The target, a LytTR family transcriptional regulator from Spirosoma (possibly a single domain of it): MYMKKNLPKKQGIKHFEPHSVLYLTGDANYSRIHLLNGKVFLSSYNLKWFAQKWPSFLRLHKQALVNPAYVHHLSVAPTLQSASYVVMQDQVQLPISRRRVSGIVYHFRQV

The starting binder, a nanobody of 113 residues: DVQLQASGGGSVQAGGSLRLSCVASQNLSSDIPVGWYRQVPGSQRERVALINSDHILYAGSVEGRFTISRDNAKNSIYLQMNNLKPEDSAVYYCRAVDRRIYWGQGTQVTVSS

Structure prediction before any mutation:
């Protein structure tokens, strides 16, 4: 599956400056790019591609990739039966898959 | 790891001004997101202001009255607070995001009518 990395062959994709991106969501082989100004763009690249392009972004779930610069706080579930969330600066709540919770919590812990 | 030291809080009458300072233990590049948050007892911390590169966010309740700035040569982040109101009373915390989130110790701001 994971061969030597090649540059993408698609040309003309709109360039997105990562500091303007809040988070990305997946949608049927497309990514939705949610910008700081509230605009949303569709891209034919999937979240895996964006995760490689912007390695500082954090994968919360197979369908969600966030810019940690714009995380407001974490809402960590007290039990394994409840979902944990990232709350973004625009107050959107994005779920964290159970297997990723400990890594996300570690990333955001105060040192 | 980064350590942040916030200062500049105090008591002031409504309409007054305060300037908060936050000093980082090491250089913060202009690409490191920084901000000020505030908290009243029993509530979550809320964002007051945030800088990420040349993008600045303010809480609506402080826009036009507060100005966030940074001086990377001094490893410092500032919050100029003008026309203070009693509802601005809170503990203020500086925050930096450099692979992890770092919080400063709080500084109390008390605004009396």
């Amino acid at each position: 599956m994971y061969m030597k990395k090649n540059l993408p062959k698609k040309q003309g994709i709109k360039h997105f400056e990562p500091h303007s991106v809040l988070y990305l969501t997946g949608d049927a082989n497309y990514s939705r790019i949610h910008l700081l100004n509230g605009k949303v763009f569709l891209s034919s690249y999937n979240l895996k591609w964006f995760a490689q392009k912007w390695p500082s972004f954090l994968r919360l779930h197979k369908q969600a990739l966030v810019n940690p610069a714009y995380v407001h706080h974490l809402s960590v579930a007290p039990t394994l039966q409840s979902a944990s969330y990232v709350v973004m600066q625009d107050q959107v709540q994005l779920p964290i898959s159970r297997r990723r919770v400990s890594g996300i919590v570690y990333h955001f812990r105060q040192v | 790891d980064v350590q942040l030291q916030a200062s500049g809080g105090g008591s002031v009458q409504a309409g007054g001004s305060l300037r908060l300072s936050c000093v980082a233990s090491q250089n913060l590049s202009s690409d490191i997101p920084v901000g000020w948050y505030r908290q009243v007892p029993g509530s979550q911390r809320e964002r007051v202001a945030l800088i990420n590169s040349d993008h600045i966010l303010y809480a609506g309740s402080v826009e036009g009255r507060f100005t966030i700035s940074r001086d990377n040569a001094k490893n410092s982040i500032y919050l100029q607070m003008n026309n203070l109101k009693p509802e601005d009373s809170a503990v203020y915390y500086c925050r930096a995001v450099d692979r992890r989130i770092y919080w400063g110790q709080g500084t109390q701001v008390t605004v009396s009518s």

The site brought together several stretches of the target. The nanobody's CDR2 loop lay against target His19, Ser20, Leu36 and Tyr70, while CDR1 met Ala69. CDR3 reached the target's tail, from Tyr106 to Val111, and framework residues contacted target His72, His73 and Gln89. All the structures and binding effects described here were computed, and none was measured.

Trial 1 made the mutation I101L in CDR3, and it ranked far lower than the starting nanobody, which remained the working design. Binder Ile101 had rested against target Phe108, whereas the leucine variant could not be placed reliably on the target. The two side chains are equal in size but branch at different carbons, so shape probably mattered here as well as hydrophobicity.

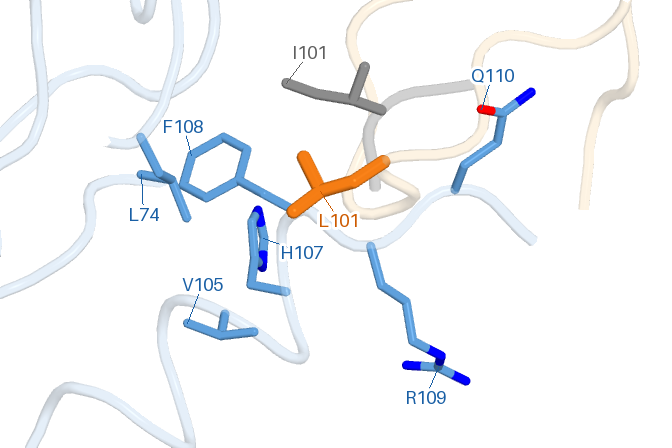
I101L laid onto the earlier design's pose near target Phe108 and Gln110, with the old side chain gray, the new one orange and target residues blue. Here and below, any dashes link polar atoms that lie close in one sampled model; only those that persist from model to model count as bonds in the text.

Trial 2 paired H55N in CDR2 with V97T in CDR3, and the result was expected to be a much weaker binder. Binder His55 had hydrogen bonded to target Glu17 and nestled against His19, Ser20 and Leu36, while binder Val97 only grazed target Pro68 and Ala69. The variant had no trustworthy binding pose. Losing the well-connected histidine ring was a plausible cause, but neither mutation was tested alone.

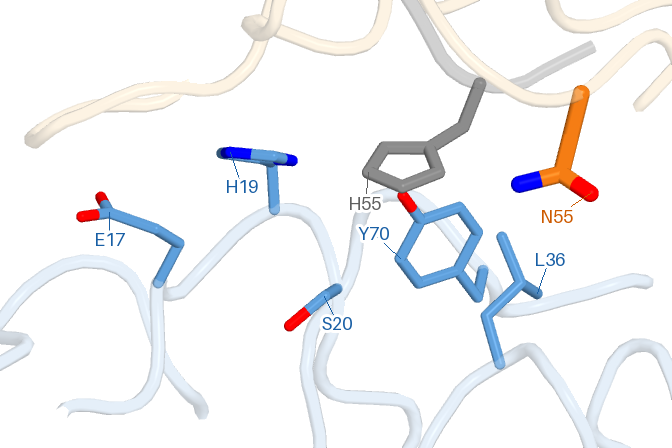
H55N beside target Glu17, His19, Ser20 and Leu36.

With L57G in CDR2, trial 3 ranked far lower. Binder Leu57 had bridged target Leu36, Tyr70 and Gln89, and with glycine the predicted placement became uncertain. Glycine has no side chain to cover that partly hydrophobic patch, and it may also have loosened the backbone.

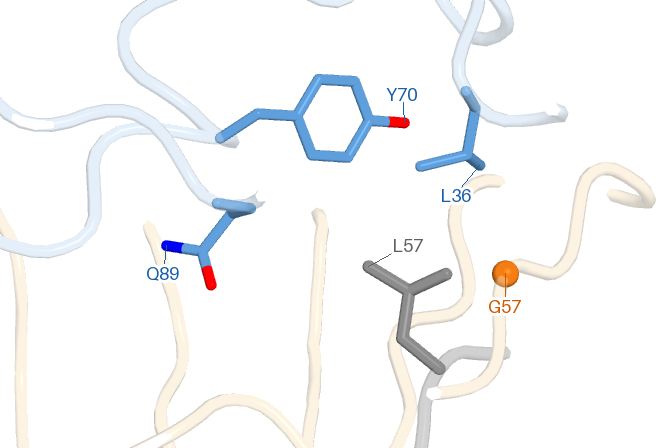
L57G with target Leu36, Tyr70 and Gln89.

Trial 4 combined L57P with R95V in CDR3 and ranked far below the working design. Along with the leucine, it removed binder Arg95, which had donated a hydrogen bond to the backbone of target Val71. No dependable complex emerged. A valine side chain cannot make that bond, and proline restricts the backbone, so either mutation could have been responsible.

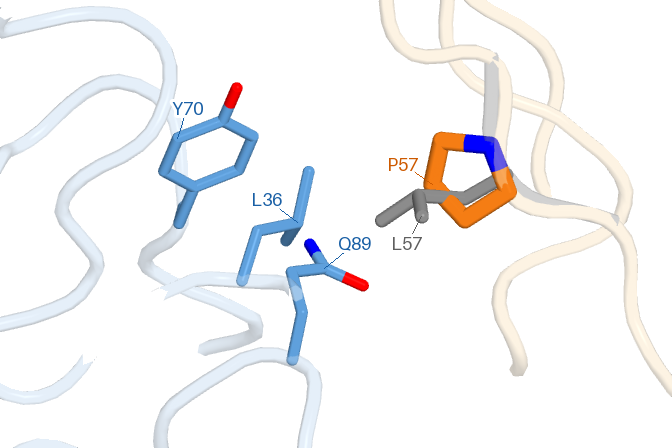
L57P laid onto the earlier design's pose, facing target Leu36, Tyr70 and Gln89.

R100S, in trial 5, gave what was expected to be a much weaker binder. In CDR3, Arg100 had leaned on target Tyr106 and hydrogen bonded to it, although it also sat near the positive charge of target Arg109. Serine removed that like-charge pairing, yet left the pose unresolved. The long arginine's contacts may have been worth more than any repulsion cost.

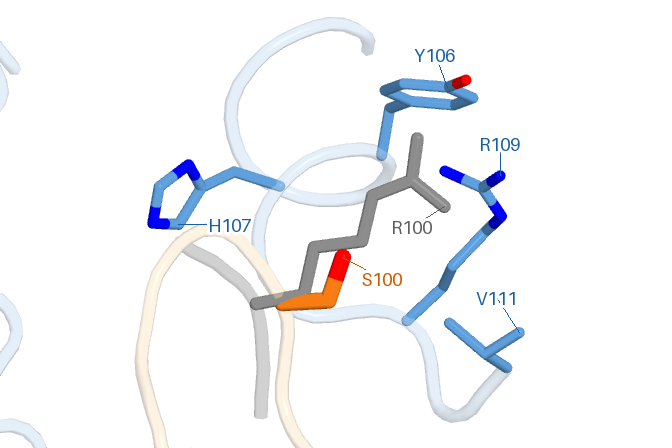
R100S laid onto the earlier design's pose near target Tyr106 and Arg109.

Trial 6 introduced P33S in CDR1, and the variant ranked higher. Binder Pro33 had simply rested on target Ala69. Serine kept that contact and added a hydrogen bond to the alanine's backbone, which proline, lacking a donor, could not make. Hydrogen bonds also appeared from binder Asp31 to target His19 and from binder Arg95 to the backbone of target His72. Together these likely explained the gain, and P33S entered the working design.

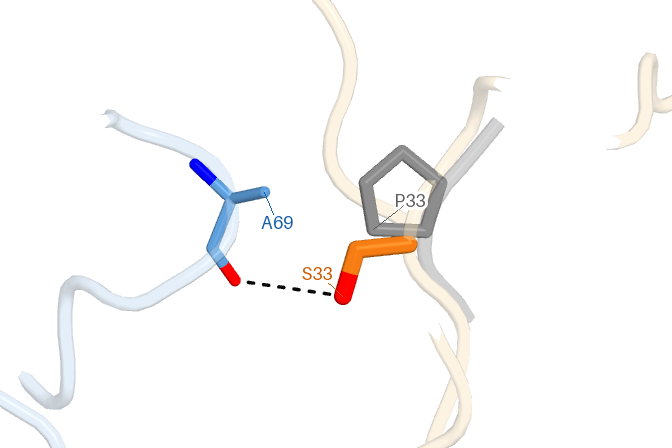
P33S next to target Ala69.

In trial 7, V97I ranked far lower than the new working design. Binder Val97 now sat against target Pro68, and the larger isoleucine reached both Pro68 and Ala69. These contacts did not explain the drop, a reminder that touching more of the target does not ensure a higher rank.

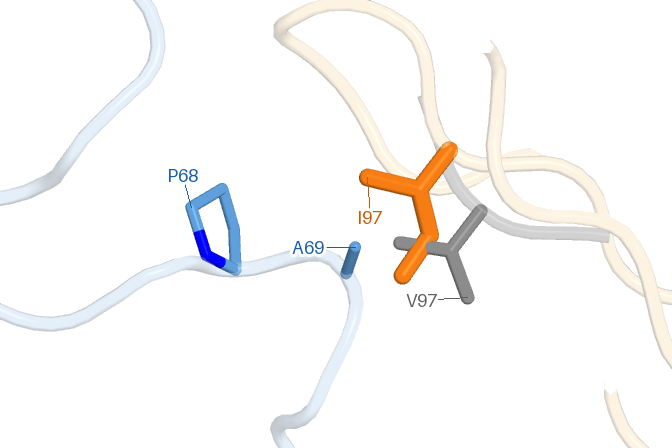
V97I beside target Pro68 and Ala69.

Trial 8 made N52H in CDR2, which was expected to yield a stronger binder. Binder Asn52 had contacted target His19 and Tyr70, with a hydrogen bond to the tyrosine. Histidine gave up that bond but lay against His19, Ala69 and Tyr70 together. Its flat ring may have filled the space between them better than the small amide did. N52H was carried forward alongside P33S.

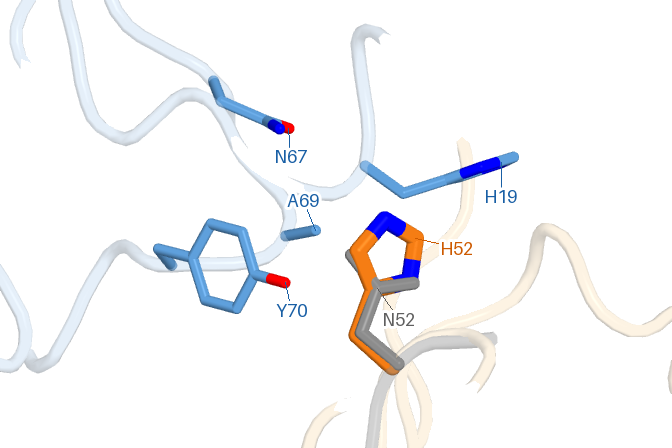
N52H among target His19, Asn67, Ala69 and Tyr70.

The CDR2 mutation L50F ranked far lower in trial 9. Like the leucine before it, phenylalanine touched target Tyr70 and Gln89, but binder His55 lost its contact with target His19. One reading is that the bulkier ring shifted how CDR2 sat, disturbing a contact farther along the loop.

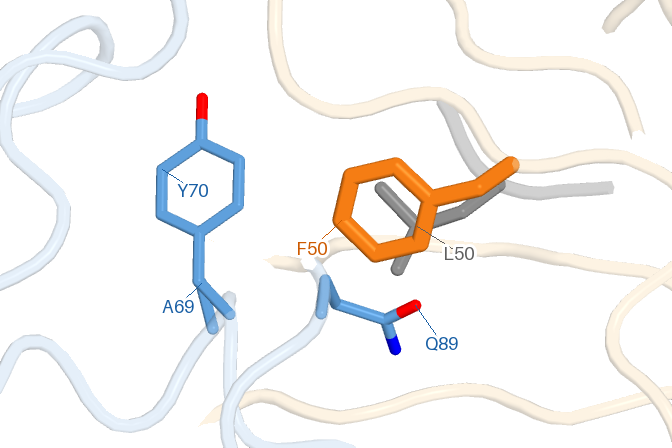
L50F with target Ala69, Tyr70 and Gln89.

Trial 10 tested D31N in CDR1 and left the ranking essentially unchanged. Aspartate and asparagine both hydrogen bonded to target His19, which suggested that a polar partner was enough and the negative charge was dispensable. The working design kept Asp31.

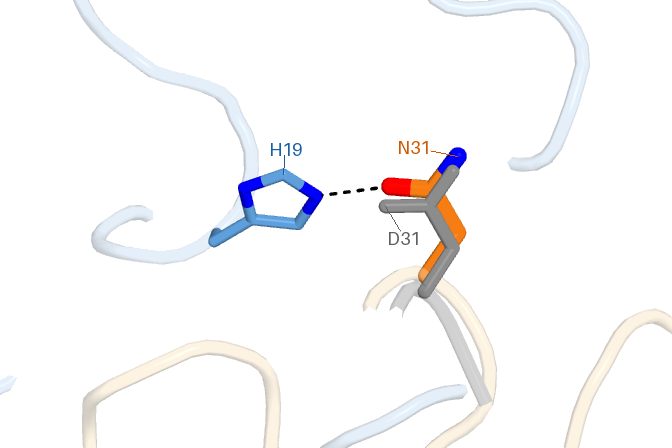
D31N next to target His19.

Two CDR3 mutations, V97R and R99T, made up trial 11, and this variant was expected to be a far weaker binder. Binder Val97 had touched target Pro68, and the backbone of binder Arg99 had hydrogen bonded to target His107. The new complex was too uncertain to read. A long, charged arginine may have fitted poorly beside the proline, but its effect could not be separated from the threonine's.

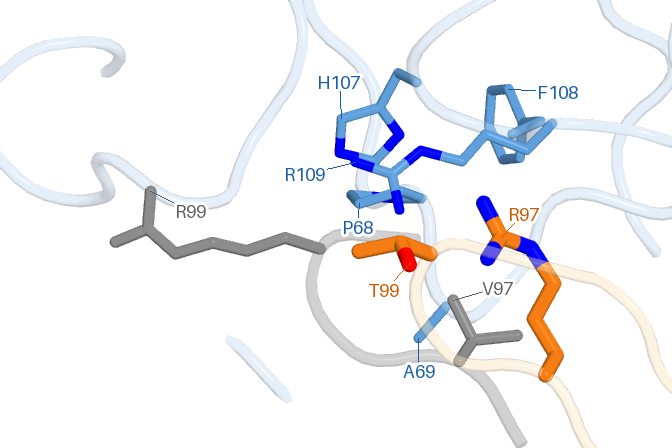
V97R and R99T near target Pro68, Ala69, His107 and Phe108.

Trial 12 brought together S33D and R100G, and the pair ranked far lower. It replaced the binder residues that had hydrogen bonded to target Ala69 and Tyr106, and no convincing pose was found. A charged aspartate cannot donate a hydrogen bond as serine's hydroxyl can, and shortening Arg100 had already been costly in trial 5. Either or both might have contributed.

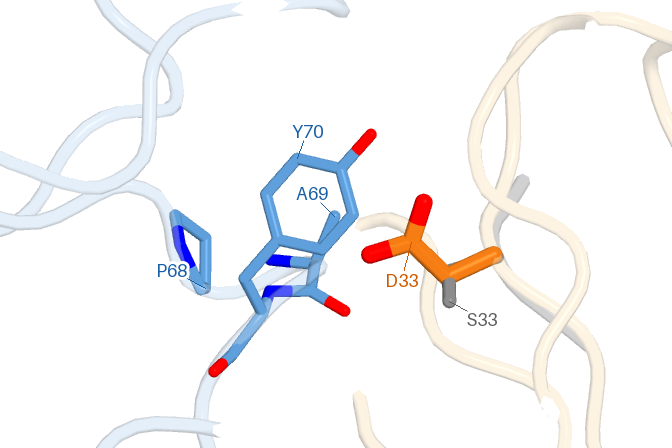
S33D laid onto the earlier design's pose beside target Pro68, Ala69 and Tyr70.

In trial 13, L50I was expected to make a weaker binder. Binder Leu50 had reached target Tyr70 and Gln89, but isoleucine kept only Gln89. Branching closer to the backbone probably left it short of the tyrosine. Taken with the larger drop for phenylalanine, this suggested a position sensitive to both size and shape, and Leu50 stayed.

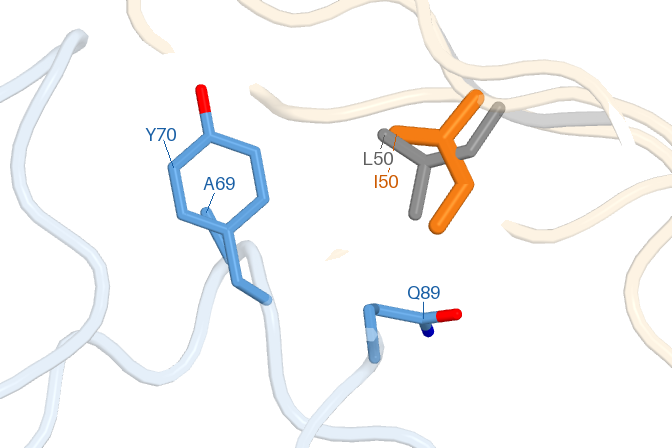
L50I facing target Ala69, Tyr70 and Gln89.

Trial 14 combined V97I with R99G and ranked higher. Binder Val97 had rested on target Pro68, and the backbone of binder Arg99 had bonded to target His107. Their replacements made only glancing contacts, Ile97 with target Pro68, Ala69, Val71 and Phe108, and Gly99 with His107 and Phe108. The gains lay next door: binder Arg100 settled against target Arg109, and binder Ile101 formed a backbone-to-backbone hydrogen bond with target Phe108.

V97I alone had ranked far lower in trial 7, so glycine's flexibility may have let CDR3 accommodate the isoleucine and fit the target's tail differently. However, R99G was never tried alone, and His52 had arrived in the meantime, so the credit could not be assigned to one mutation. Both joined the working design.

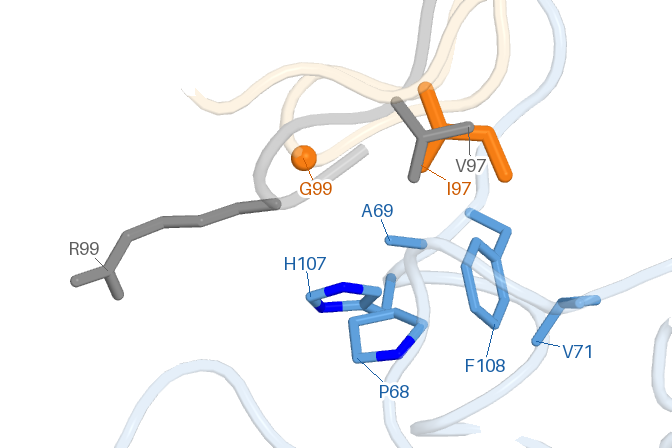
V97I and R99G with target Pro68, Ala69, Val71, His107 and Phe108.

S53T and L57F, both in CDR2, ranked far lower in trial 15. Binder Ser53 had lain against target His19, and binder Leu57 against target Leu36 and Gln89. The variant could not be positioned with confidence. Both mutations added bulk, so crowding at either position was a possible cause.

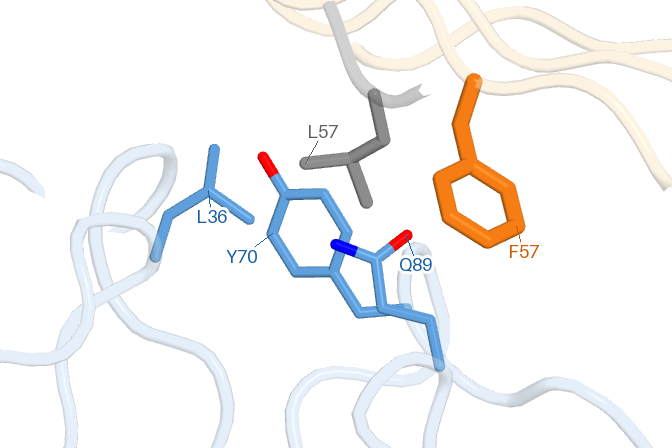
L57F beside target Leu36, Tyr70 and Gln89.

Trial 16 made D54E in CDR2 and ranked about level with the working design. Glutamate, like aspartate, left a negative charge close to target Glu17, so any repulsion presumably persisted. Binder Ser53 gained a hydrogen bond to target His19 without a clear benefit, and Asp54 was retained.

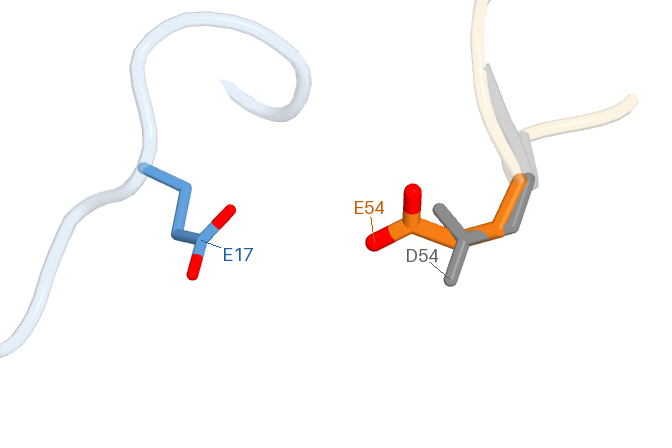
D54E near target Glu17.

The best design overall came from trial 14. It carried P33S, N52H, V97I and R99G, had a confidently predicted interface, and was expected to be a much stronger binder than the starting nanobody.

Its sequence: DVQLQASGGGSVQAGGSLRLSCVASQNLSSDISVGWYRQVPGSQRERVALIHSDHILYAGSVEGRFTISRDNAKNSIYLQMNNLKPEDSAVYYCRAIDGRIYWGQGTQVTVSS

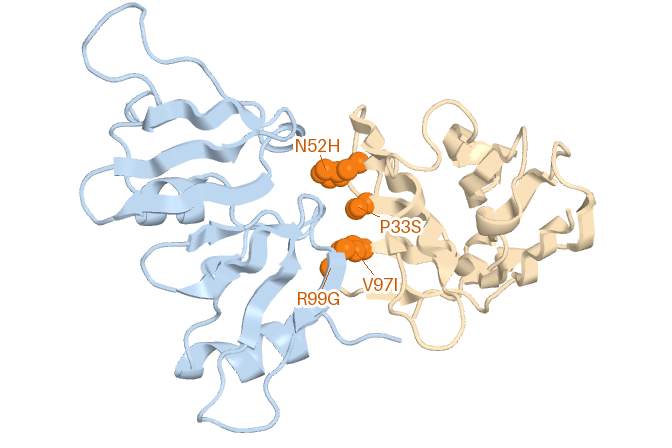
The whole final complex, with the target pale blue, the binder pale orange and the side chains that differ from the start shown as orange spheres.

Against this target, the predictions favored a close fit around His19, Ala69 and Tyr70. On the binder, that meant a small hydrogen bond donor such as serine at position 33, a histidine ring at 52, and either aspartate or asparagine at 31. Leucine was preferred at binder position 50, against target Tyr70 and Gln89, and at 57, against Leu36 and Gln89. Binder His55 covered the patch beside target Ser20, binder Arg95 bonded to the backbone of target Val71 and His72, and framework Tyr37 and Arg47 bonded to target Gln89, though none of these binder residues was tested alone.

Along the target's tail, the predictions favored a long arginine at binder position 100 and isoleucine at 101, against target Phe108 and its neighbors. Binder Ile97 was favored only in the company of Gly99. The changes to avoid were swapping Leu50 for isoleucine or phenylalanine, swapping Ile101 for leucine, and cutting back Leu57 or Arg100. At positions 50 and 101, even moving one methyl group was enough to weaken predicted binding.